# Tuning a nanobody against Venom allergen-1

Target, Venom allergen-1 from Culicinae mosquitoes: MKSIFAIVTFLAAISLTHETQITTYYFPNYYCNPSLCQGSGPHVACTPPNPFGASCYGKQPQMVIMTAELRAQILDYHNRQRSLLASGKLPGYLPAAKMPTLQWDLELQYLAEANARSCEYGHDKCRNTNWSKYVGQNIGVLRFFGLKITKQESMKYFMDAWFNEYAYAHPYVDSYPKHYNGPQIGHFTQIVSDRTIKIGCGMVTYNTYNGDLWTNDYFVCNYSFTNIIGQPAYTKGAAASQCSKGPSLTYPGLCN

Starting nanobody: QVQLVESGGGLVQAGGSLRLSCTASGYKPSSMTSAWYRQAPGKERELVAAIKNKDNINYADSVKGRFTISRDNTKNTVSLQMDSLKPEDTAVYYCNALKLSNKDMEIYLFWGQGTQVTVSS

Co-folded model of the target and the binder:
């Protein structure tokens, strides 16, 4: 877990004469700072679910452990799809001049997990960090019963559903709409935002009863830059032609 | 409540054919993406074929040219015609259906209980 500030815990203060940053989160003090949200709070981590929110009561909620394998799956999915667009291979979309390769961020994951632990489908009011005041978010809930599916399968259903919005998003990628009544497009534009460079996700699974025992996977991904009304999702141009640190060797069309 | 029931499985010799059917109640298959998956013992479940509409059909590479997915909206069925069957096609075949809510990312996934297909050499 990434720590932005060292907070000396009771054990660290008793046991050591020097400051340590390994056990410290900021907490609740940092995320409760009103200036962090620029007036749009409360912050999702100011009083986060502990361990789960009231809407999880009676639903046997479980945090999905975001293993290295699951993180790699999510990253690779995003970077392959960003590569598809940036290299000019997504039908209807021009190539991207400076699409970054996404990297995982543990703070964005922590904040996504705080939302997921609410068991309430919806965007939190604020998920800002000290280093990003424009954190974006994709969310979804997958509901099923009977046959079990793996969390890898579950996450793929979400990411496919988000990315497949490309079929409707083409007219809007140059200027994100303010008043829009068509099919959803914002999950796709979030995925292909060239101002986002980091991602972190979390998932909670819980049960509901409606004639059958339903499993509900609530998946939340945070992105370091959000959709902005009136602004483009990405800069068009020859693939990777404006990469300040050169093109990616792993994902064609992306920047290092 | 949506329920999916598979039928048409059984034992067949290599080179033969089978037609699987998945009958839905509670929802029309035409309003969903429907798919067939299979799982052999000790293996991960894999997609075989998926259909959203006549212009949006996808097949696993291992079955292209041999299997055909189709939908009959008057019978609320999704079928998988399996020709030129091989022993490696032996598996439990599951149908599923996926409904995406219009404005929200609320995804409902429904599964059948599966039907056994056994291809003898």
């Amino acid at each position: 877990m990434k720590s932005i500030f060292a907070i000396v815990t009771f054990l660290a203060a008793i046991s050591l004469t020097h400051e340590t940053q390994i056990t410290t989160y900021y907490f609740p003090n940092y995320y409760c700072n009103p200036s962090l949200c620029q007036g749009s709070g409360p912050h999702v981590a100011c009083t986060p679910p502990n361990p789960f929110g009231a809407s999880c009561y009676g639903k046997q909620p479980q945090m999905v452990i975001m293993t290295a394998e699951l993180r790699a799956q999510i990253l690779d999915y995003h970077n392959r799809q960003r590569s598809l667009l940036a290299s000019g291979k997504l039908p209807g979309y021009l190539p991207a001049a400076k699409m970054p390769t996404l990297q995982w961020d543990l703070e964005l994951q922590y904040l996504a997990e705080a939302n997921a632990r609410s068991c309430e489908y919806g965007h939190d009011k604020c998920r800002n960090t000290n280093w990003s005041k424009y954190v974006g978010q994709n969310i979804g809930v997958l509901r099923f019963f009977g046959l079990k599916i793996t969390k890898q399968e579950s996450m793929k259903y979400f990411m496919d559903a988000w990315f497949n919005e490309y079929a409707y998003a083409h007219p809007y990628v140059d200027s994100y709409p303010k008043h829009y009544n068509g099919p959803q497009i914002g999950h796709f534009t979030q995925i292909v935002s060239d101002r986002t460079i980091k991602i972190g996700c979390g998932m909670v699974t819980y049960n509901t009863y409606n004639g059958d025992l339903w499993t509900n996977d609530y998946f939340v991904c945070n992105y370091s830059f959000t959709n902005i009304i009136g602004q483009p999702a990405y800069t068009k141009g020859a693939a990777a032609s404006q990469c300040s640190k050169g093109p990616s060797l792993t994902y064609p069309g992306l920047c290092n | 409540q949506v329920q999916l029931v598979e039928s048409g499985g059984g034992l067949v010799q290599a080179g033969g054919s089978l037609r699987l059917s998945c009958t839905a109640s509670g929802y029309k298959p035409s309003s969903m993406t429907s798919a067939w998956y299979r799982q052999a013992p000790g293996k991960e479940r894999e997609l075989v074929a998926a259909i959203k509409n006549k212009d949006n059909i996808n097949y696993a590479d291992s079955v292209k040219g041999r299997f055909t997915i189709s939908r009959d909206n008057t019978k609320n069925t999704v079928s998988l015609q399996m020709d030129s069957l091989k022993p490696e096609d032996t598996a439990v075949y599951y149908c599923n259906a996926l409904k995406l809510s219009n404005k929200d990312m609320e995804i409902y996934l429904f599964w059948g209980q599966g039907t056994q297909v056994t291809v003898s050499s």

Residues are numbered sequentially along each chain, without an antibody scheme. All structures and effects described here are model predictions, untested by experiment.

The target's site comprised a strand (I139 to F144), a helical face (E153 to A167) and neighboring residues such as Y121, L147, Q184, H187 and W214. The nanobody's CDR3 loop paired with the strand, backbone to backbone, while its framework lay against target L147. Each variant was compared with the best design up to that point, called the parent sequence.

## K103N

This CDR3 swap was predicted to weaken binding. Binder K103 had hydrogen-bonded to target Q184 through its backbone, whereas asparagine only grazed that residue. Since asparagine has the same backbone groups, the loop may have shifted.

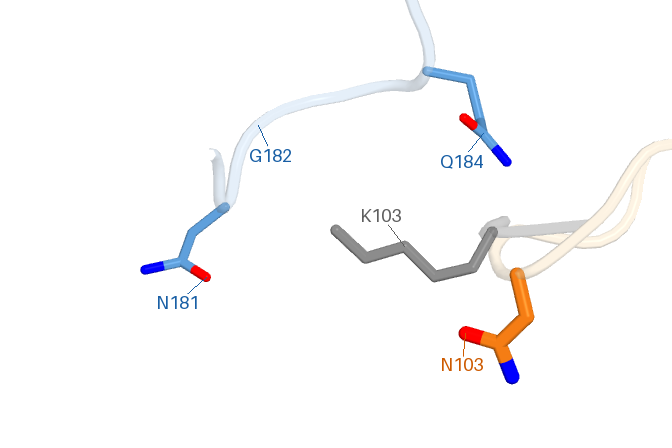
K103N near target N181, G182 and Q184, with the old side chain in gray, the new one in orange and target residues in blue. Throughout, dashed lines are the polar contacts of just the one model drawn; the text follows the consensus of the predictions, so the two can differ.

## N96R + F110L

Predicted binding was much weaker with these CDR3 swaps, and no reliable pose emerged. Binder N96 had hydrogen-bonded to target Y157, and F110 had rested against target W214. Arginine may have been too bulky, and leucine offered no aromatic face.

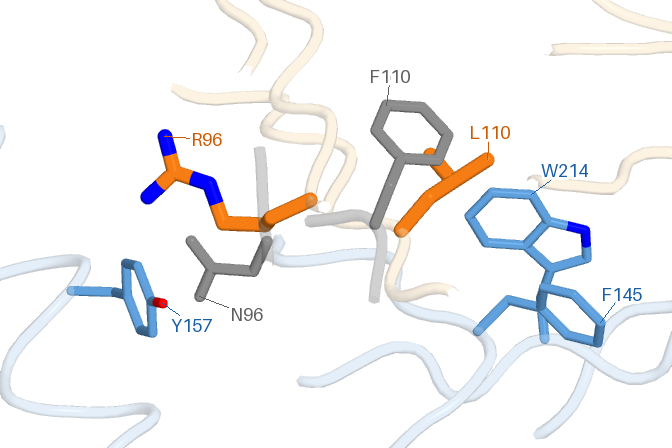
N96R + F110L with target F145, Y157 and W214.

## N96F + F110L

This pair was also predicted to weaken binding greatly, leaving the pose uncertain. Phenylalanine could not replace asparagine's hydrogen bond to target Y157. Both variants at position 96 included F110L, however, so either position could have been responsible.

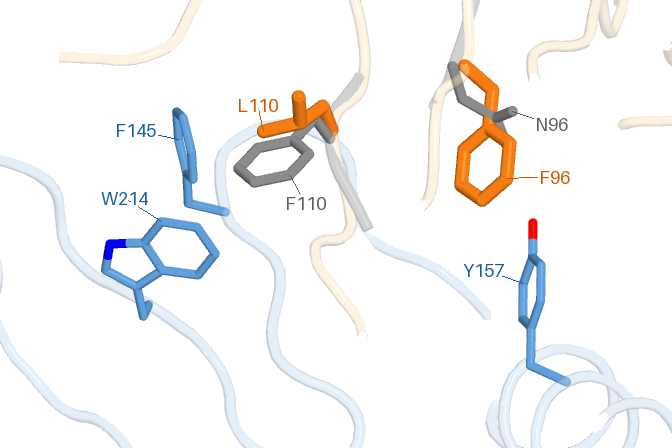
N96F + F110L laid onto the parent's pose, with target F145, Y157 and W214.

## I107P + Y108S + F110M

These CDR3 swaps left predicted binding far weaker, with no dependable pose. Binder I107 had paired with the backbone of target V141 and R143, and proline lacks the amide hydrogen that such pairing uses. The other swaps removed the rings lying against target W214. Any of these losses could have mattered.

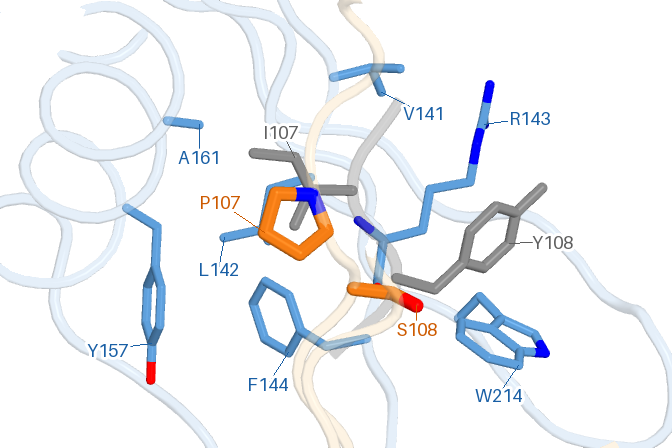
I107P and Y108S laid onto the parent's pose, with target V141 to F144, Y157, A161 and W214.

## I107L

The swap to leucine was predicted to strengthen binding, and this variant became the parent sequence. Binder L107 kept the strand pairing and the packing against target L142 and F158, and it also reached Y157 and A161. Leucine branches farther from the backbone than isoleucine, which probably suited this hydrophobic space between strand and helix.

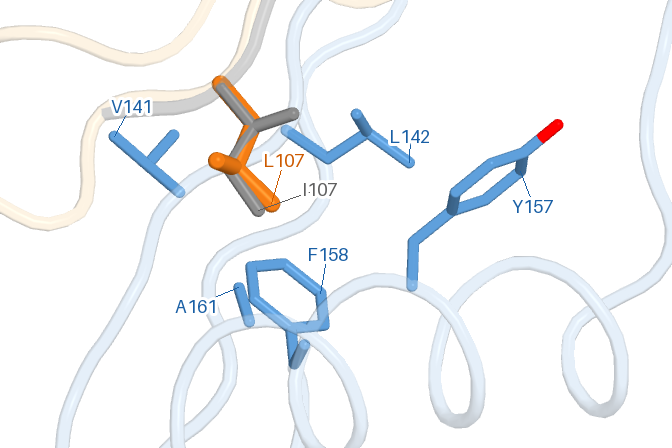
I107L with target V141, L142, Y157, F158 and A161.

## N53F + D104T + Y108F

Predicted binding became stronger, and all three swaps were carried forward. In CDR2, binder N53 had made no lasting contact, but phenylalanine's broad ring lay against target N164 and A167. In CDR3, T104 kept the contact with target Y121 and took over from K103 the backbone hydrogen bond to target Q184. F108 still met target R143 and W214, so those contacts did not require tyrosine's hydroxyl. The gain, which no single swap could claim, came despite binder K52 approaching the similarly charged target K156.

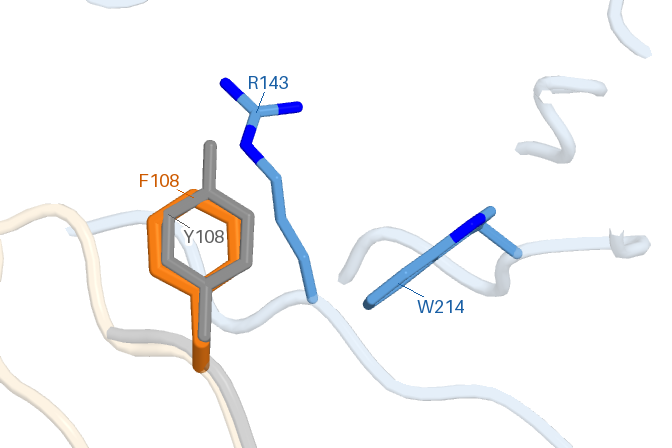
Y108F with target R143 and W214.

## L107H + L109Y + F110L

This CDR3 combination was predicted to weaken binding sharply. The strand pairing survived, but binder H107 hydrogen-bonded to target Y157 and gave up leucine's packing against L142, F158 and A161. Y109 gained target L142, F144 and L147 while losing Y157. L110 lost target F145 and scarcely reached W214. A polar ring in a hydrophobic space was one plausible cost among several.

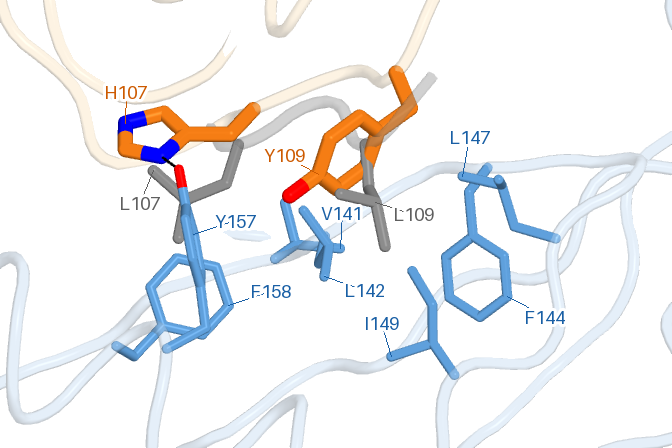
L107H and L109Y with target V141, L142, F144, L147, I149, Y157 and F158.

## F53I + L109M

Here too, predicted binding was much weaker. Isoleucine in CDR2 lost the ring's contacts with target N164 and A167. Binder M109 kept leucine's contacts and added target L142, but binder N96 and L98 both lost their hold on target Y157. The longer methionine may have disturbed that cluster, although its effect was not isolated.

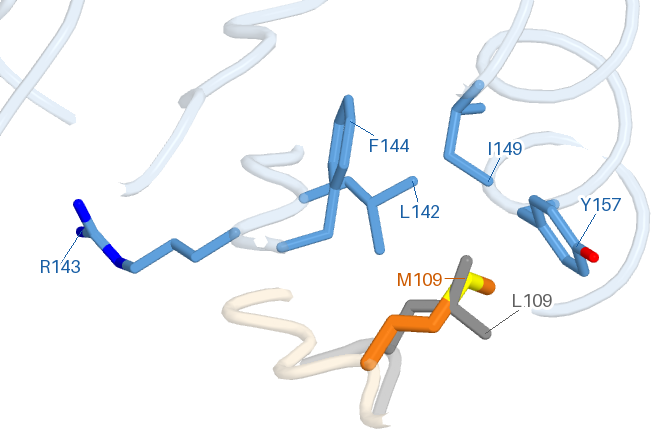
L109M with target L142, R143, F144, I149 and Y157.

## M105P

Proline at this CDR3 position was predicted to weaken binding. Binder M105 had made backbone hydrogen bonds to target Y121 and V141 while its side chain lay against G140, A161, W162 and H187. Proline lost those bonds and touched only Y121 and H187, probably because it is short and constrains the backbone.

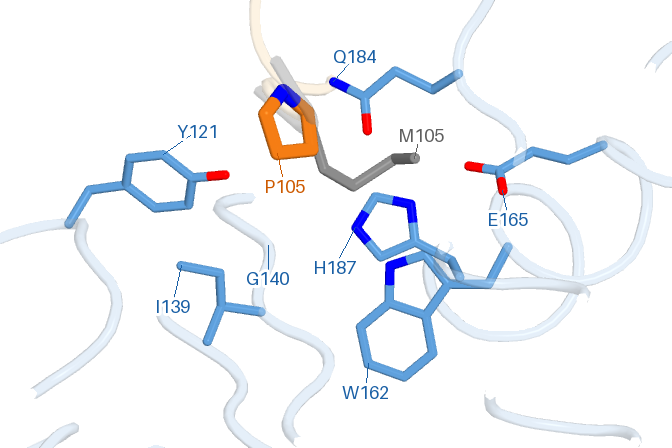
M105P with target Y121, I139, G140, W162, E165, Q184 and H187.

## N58E + L100R

Together these swaps were predicted to strengthen binding, giving a new parent sequence. In CDR3, binder L100 had made no persistent contact. Arginine's long, positive side chain formed a salt bridge with target E165 and hydrogen bonds to Q184 and the backbone of A161. Binder position 58, in CDR2, had no stable contact before or after. Arginine was thus the likelier contributor, though it was not tried alone.

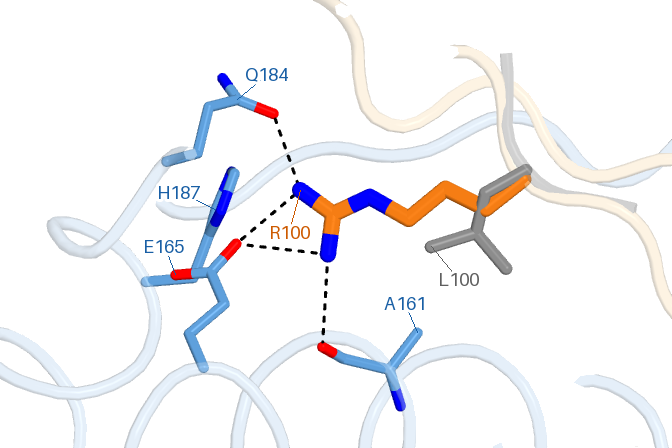
L100R with target A161, E165, Q184 and H187.

## F53S + R100G + F108W

Predicted binding was weaker for this variant. Serine in CDR2 lost the packing against target N164, Y166 and A167, and glycine in CDR3 erased arginine's salt bridge and hydrogen bonds. Binder W108 retained target R143 and W214, making the two smaller residues the more likely causes.

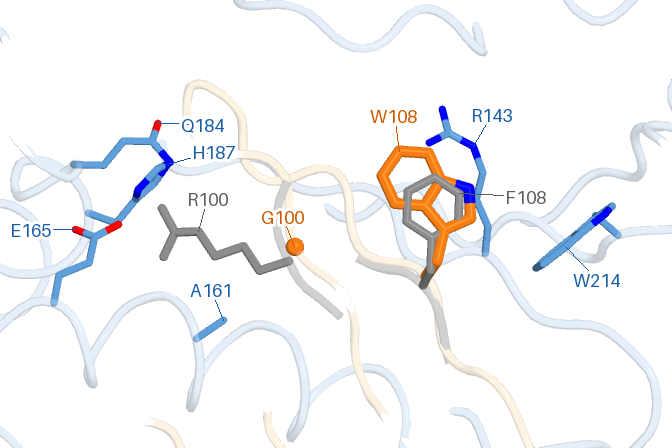
R100G and F108W with target R143, A161, E165, Q184, H187 and W214.

## S34M

This CDR1 swap was predicted to weaken binding. Neither serine nor methionine made a steady contact with the target, so direct contacts did not explain the result. Binder F53 lost target N164 and Y166, suggesting that the extra bulk acted indirectly.

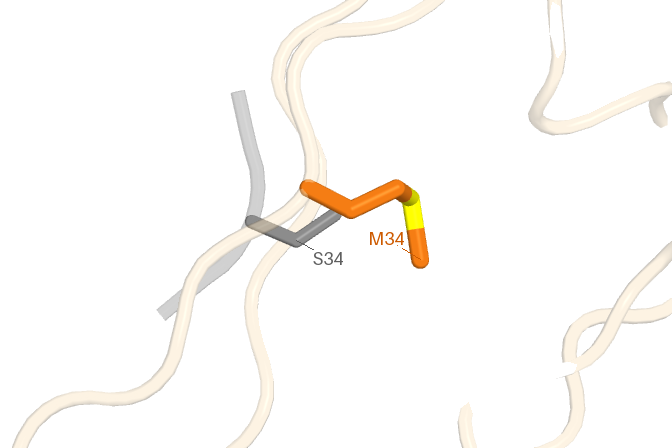
S34M, with no target residue close enough to be drawn.

## F53P + M105S + F108Y

These swaps gave weaker predicted binding. Proline in CDR2 lost contact with the target helix. In CDR3, S105 kept the backbone bonds and added a hydrogen bond to target H187, but lost methionine's packing, including that against I139 and W162. Y108 retained phenylalanine's contacts. The new polar bond apparently could not offset the lost packing.

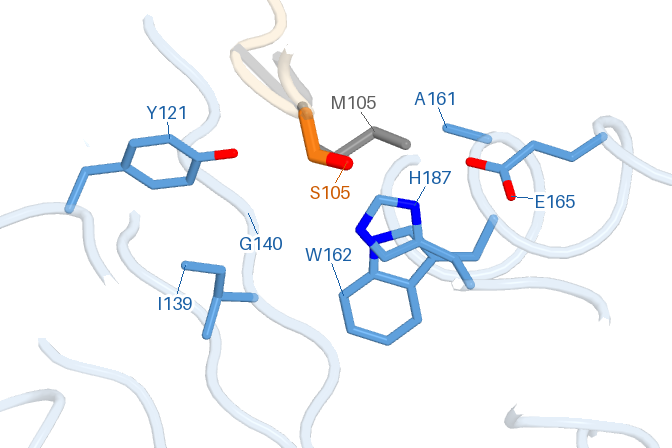
M105S with target Y121, I139, G140, A161, W162, E165 and H187.

## F53Q + M105L + F108T

This combination was likewise predicted to weaken binding. Binder Q53 only brushed the target helix. L105 preserved methionine's contacts except target I139, while the small T108 kept target W214 but lost R143. Each position gave up some packing, so the cost could not be apportioned.

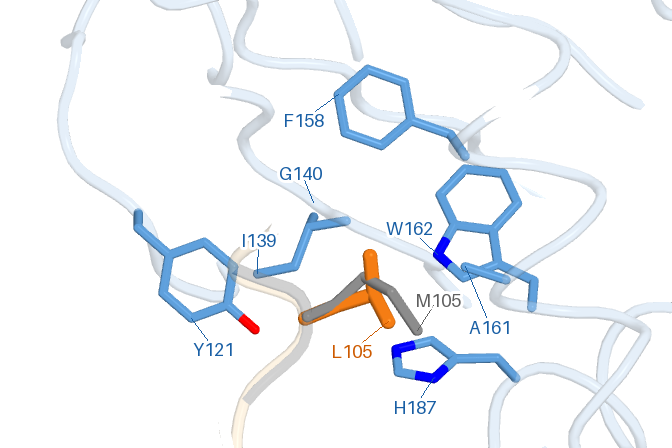
M105L with target Y121, I139, G140, F158, A161, W162 and H187.

## K103N + T104N + L107V

With these CDR3 swaps, predicted binding was far weaker. Binder position 103 only grazed target Q184 before and after, and N104 lost most of threonine's contact with target Y121. The shorter V107 kept the strand pairing and touched target Y157, but lost A161, as isoleucine had also failed to reach it. Framework R45 also let go of target L147 and K148. Several losses probably combined.

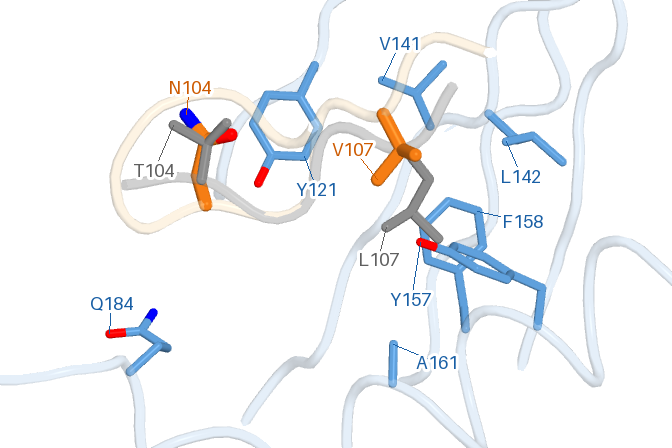
T104N and L107V with target Y121, V141, L142, Y157, F158, A161 and Q184.

## The final design

The best design carried N53F + N58E + L100R + D104T + I107L + Y108F. It had a confidently modelled interface and was predicted to bind much more strongly than the starting nanobody.

Final sequence: QVQLVESGGGLVQAGGSLRLSCTASGYKPSSMTSAWYRQAPGKERELVAAIKFKDNIEYADSVKGRFTISRDNTKNTVSLQMDSLKPEDTAVYYCNALKRSNKTMELFLFWGQGTQVTVSS

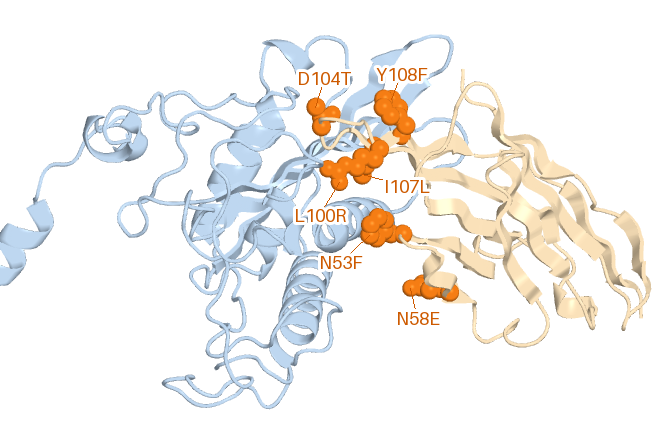
The final complex, with the target in pale blue, the binder in pale orange and side chains that differ from the start as orange spheres.

## What the target wants from a binder

The predictions favor a CDR3 that pairs with target V141 and R143 through the backbone at binder positions 105, 107 and 109. Along that stretch they favor hydrophobic side chains: methionine at 105 against target W162, leucine at 107 against L142, F158 and A161, and leucine at 109 against I149 and Y157. Only the preferences at 105 and 107 were probed by single swaps.

Around this core, the favored design placed binder aromatic rings at 108 and 110 against target W214, phenylalanine at 53 on the helix, and arginine at 100 beside target E165. It retained binder N96 and L98 at target Y157, the salt bridge from binder E106 to target R143, and framework R45, Y94 and W111 around target L147.

The predictions disfavor proline in the pairing stretch, asparagine at binder position 103 and methionine at 34. Less certainly, because the swaps came in groups, they argue against small or polar replacements for the packing residues, bulk at 96, and losing the ring at 53 or 110.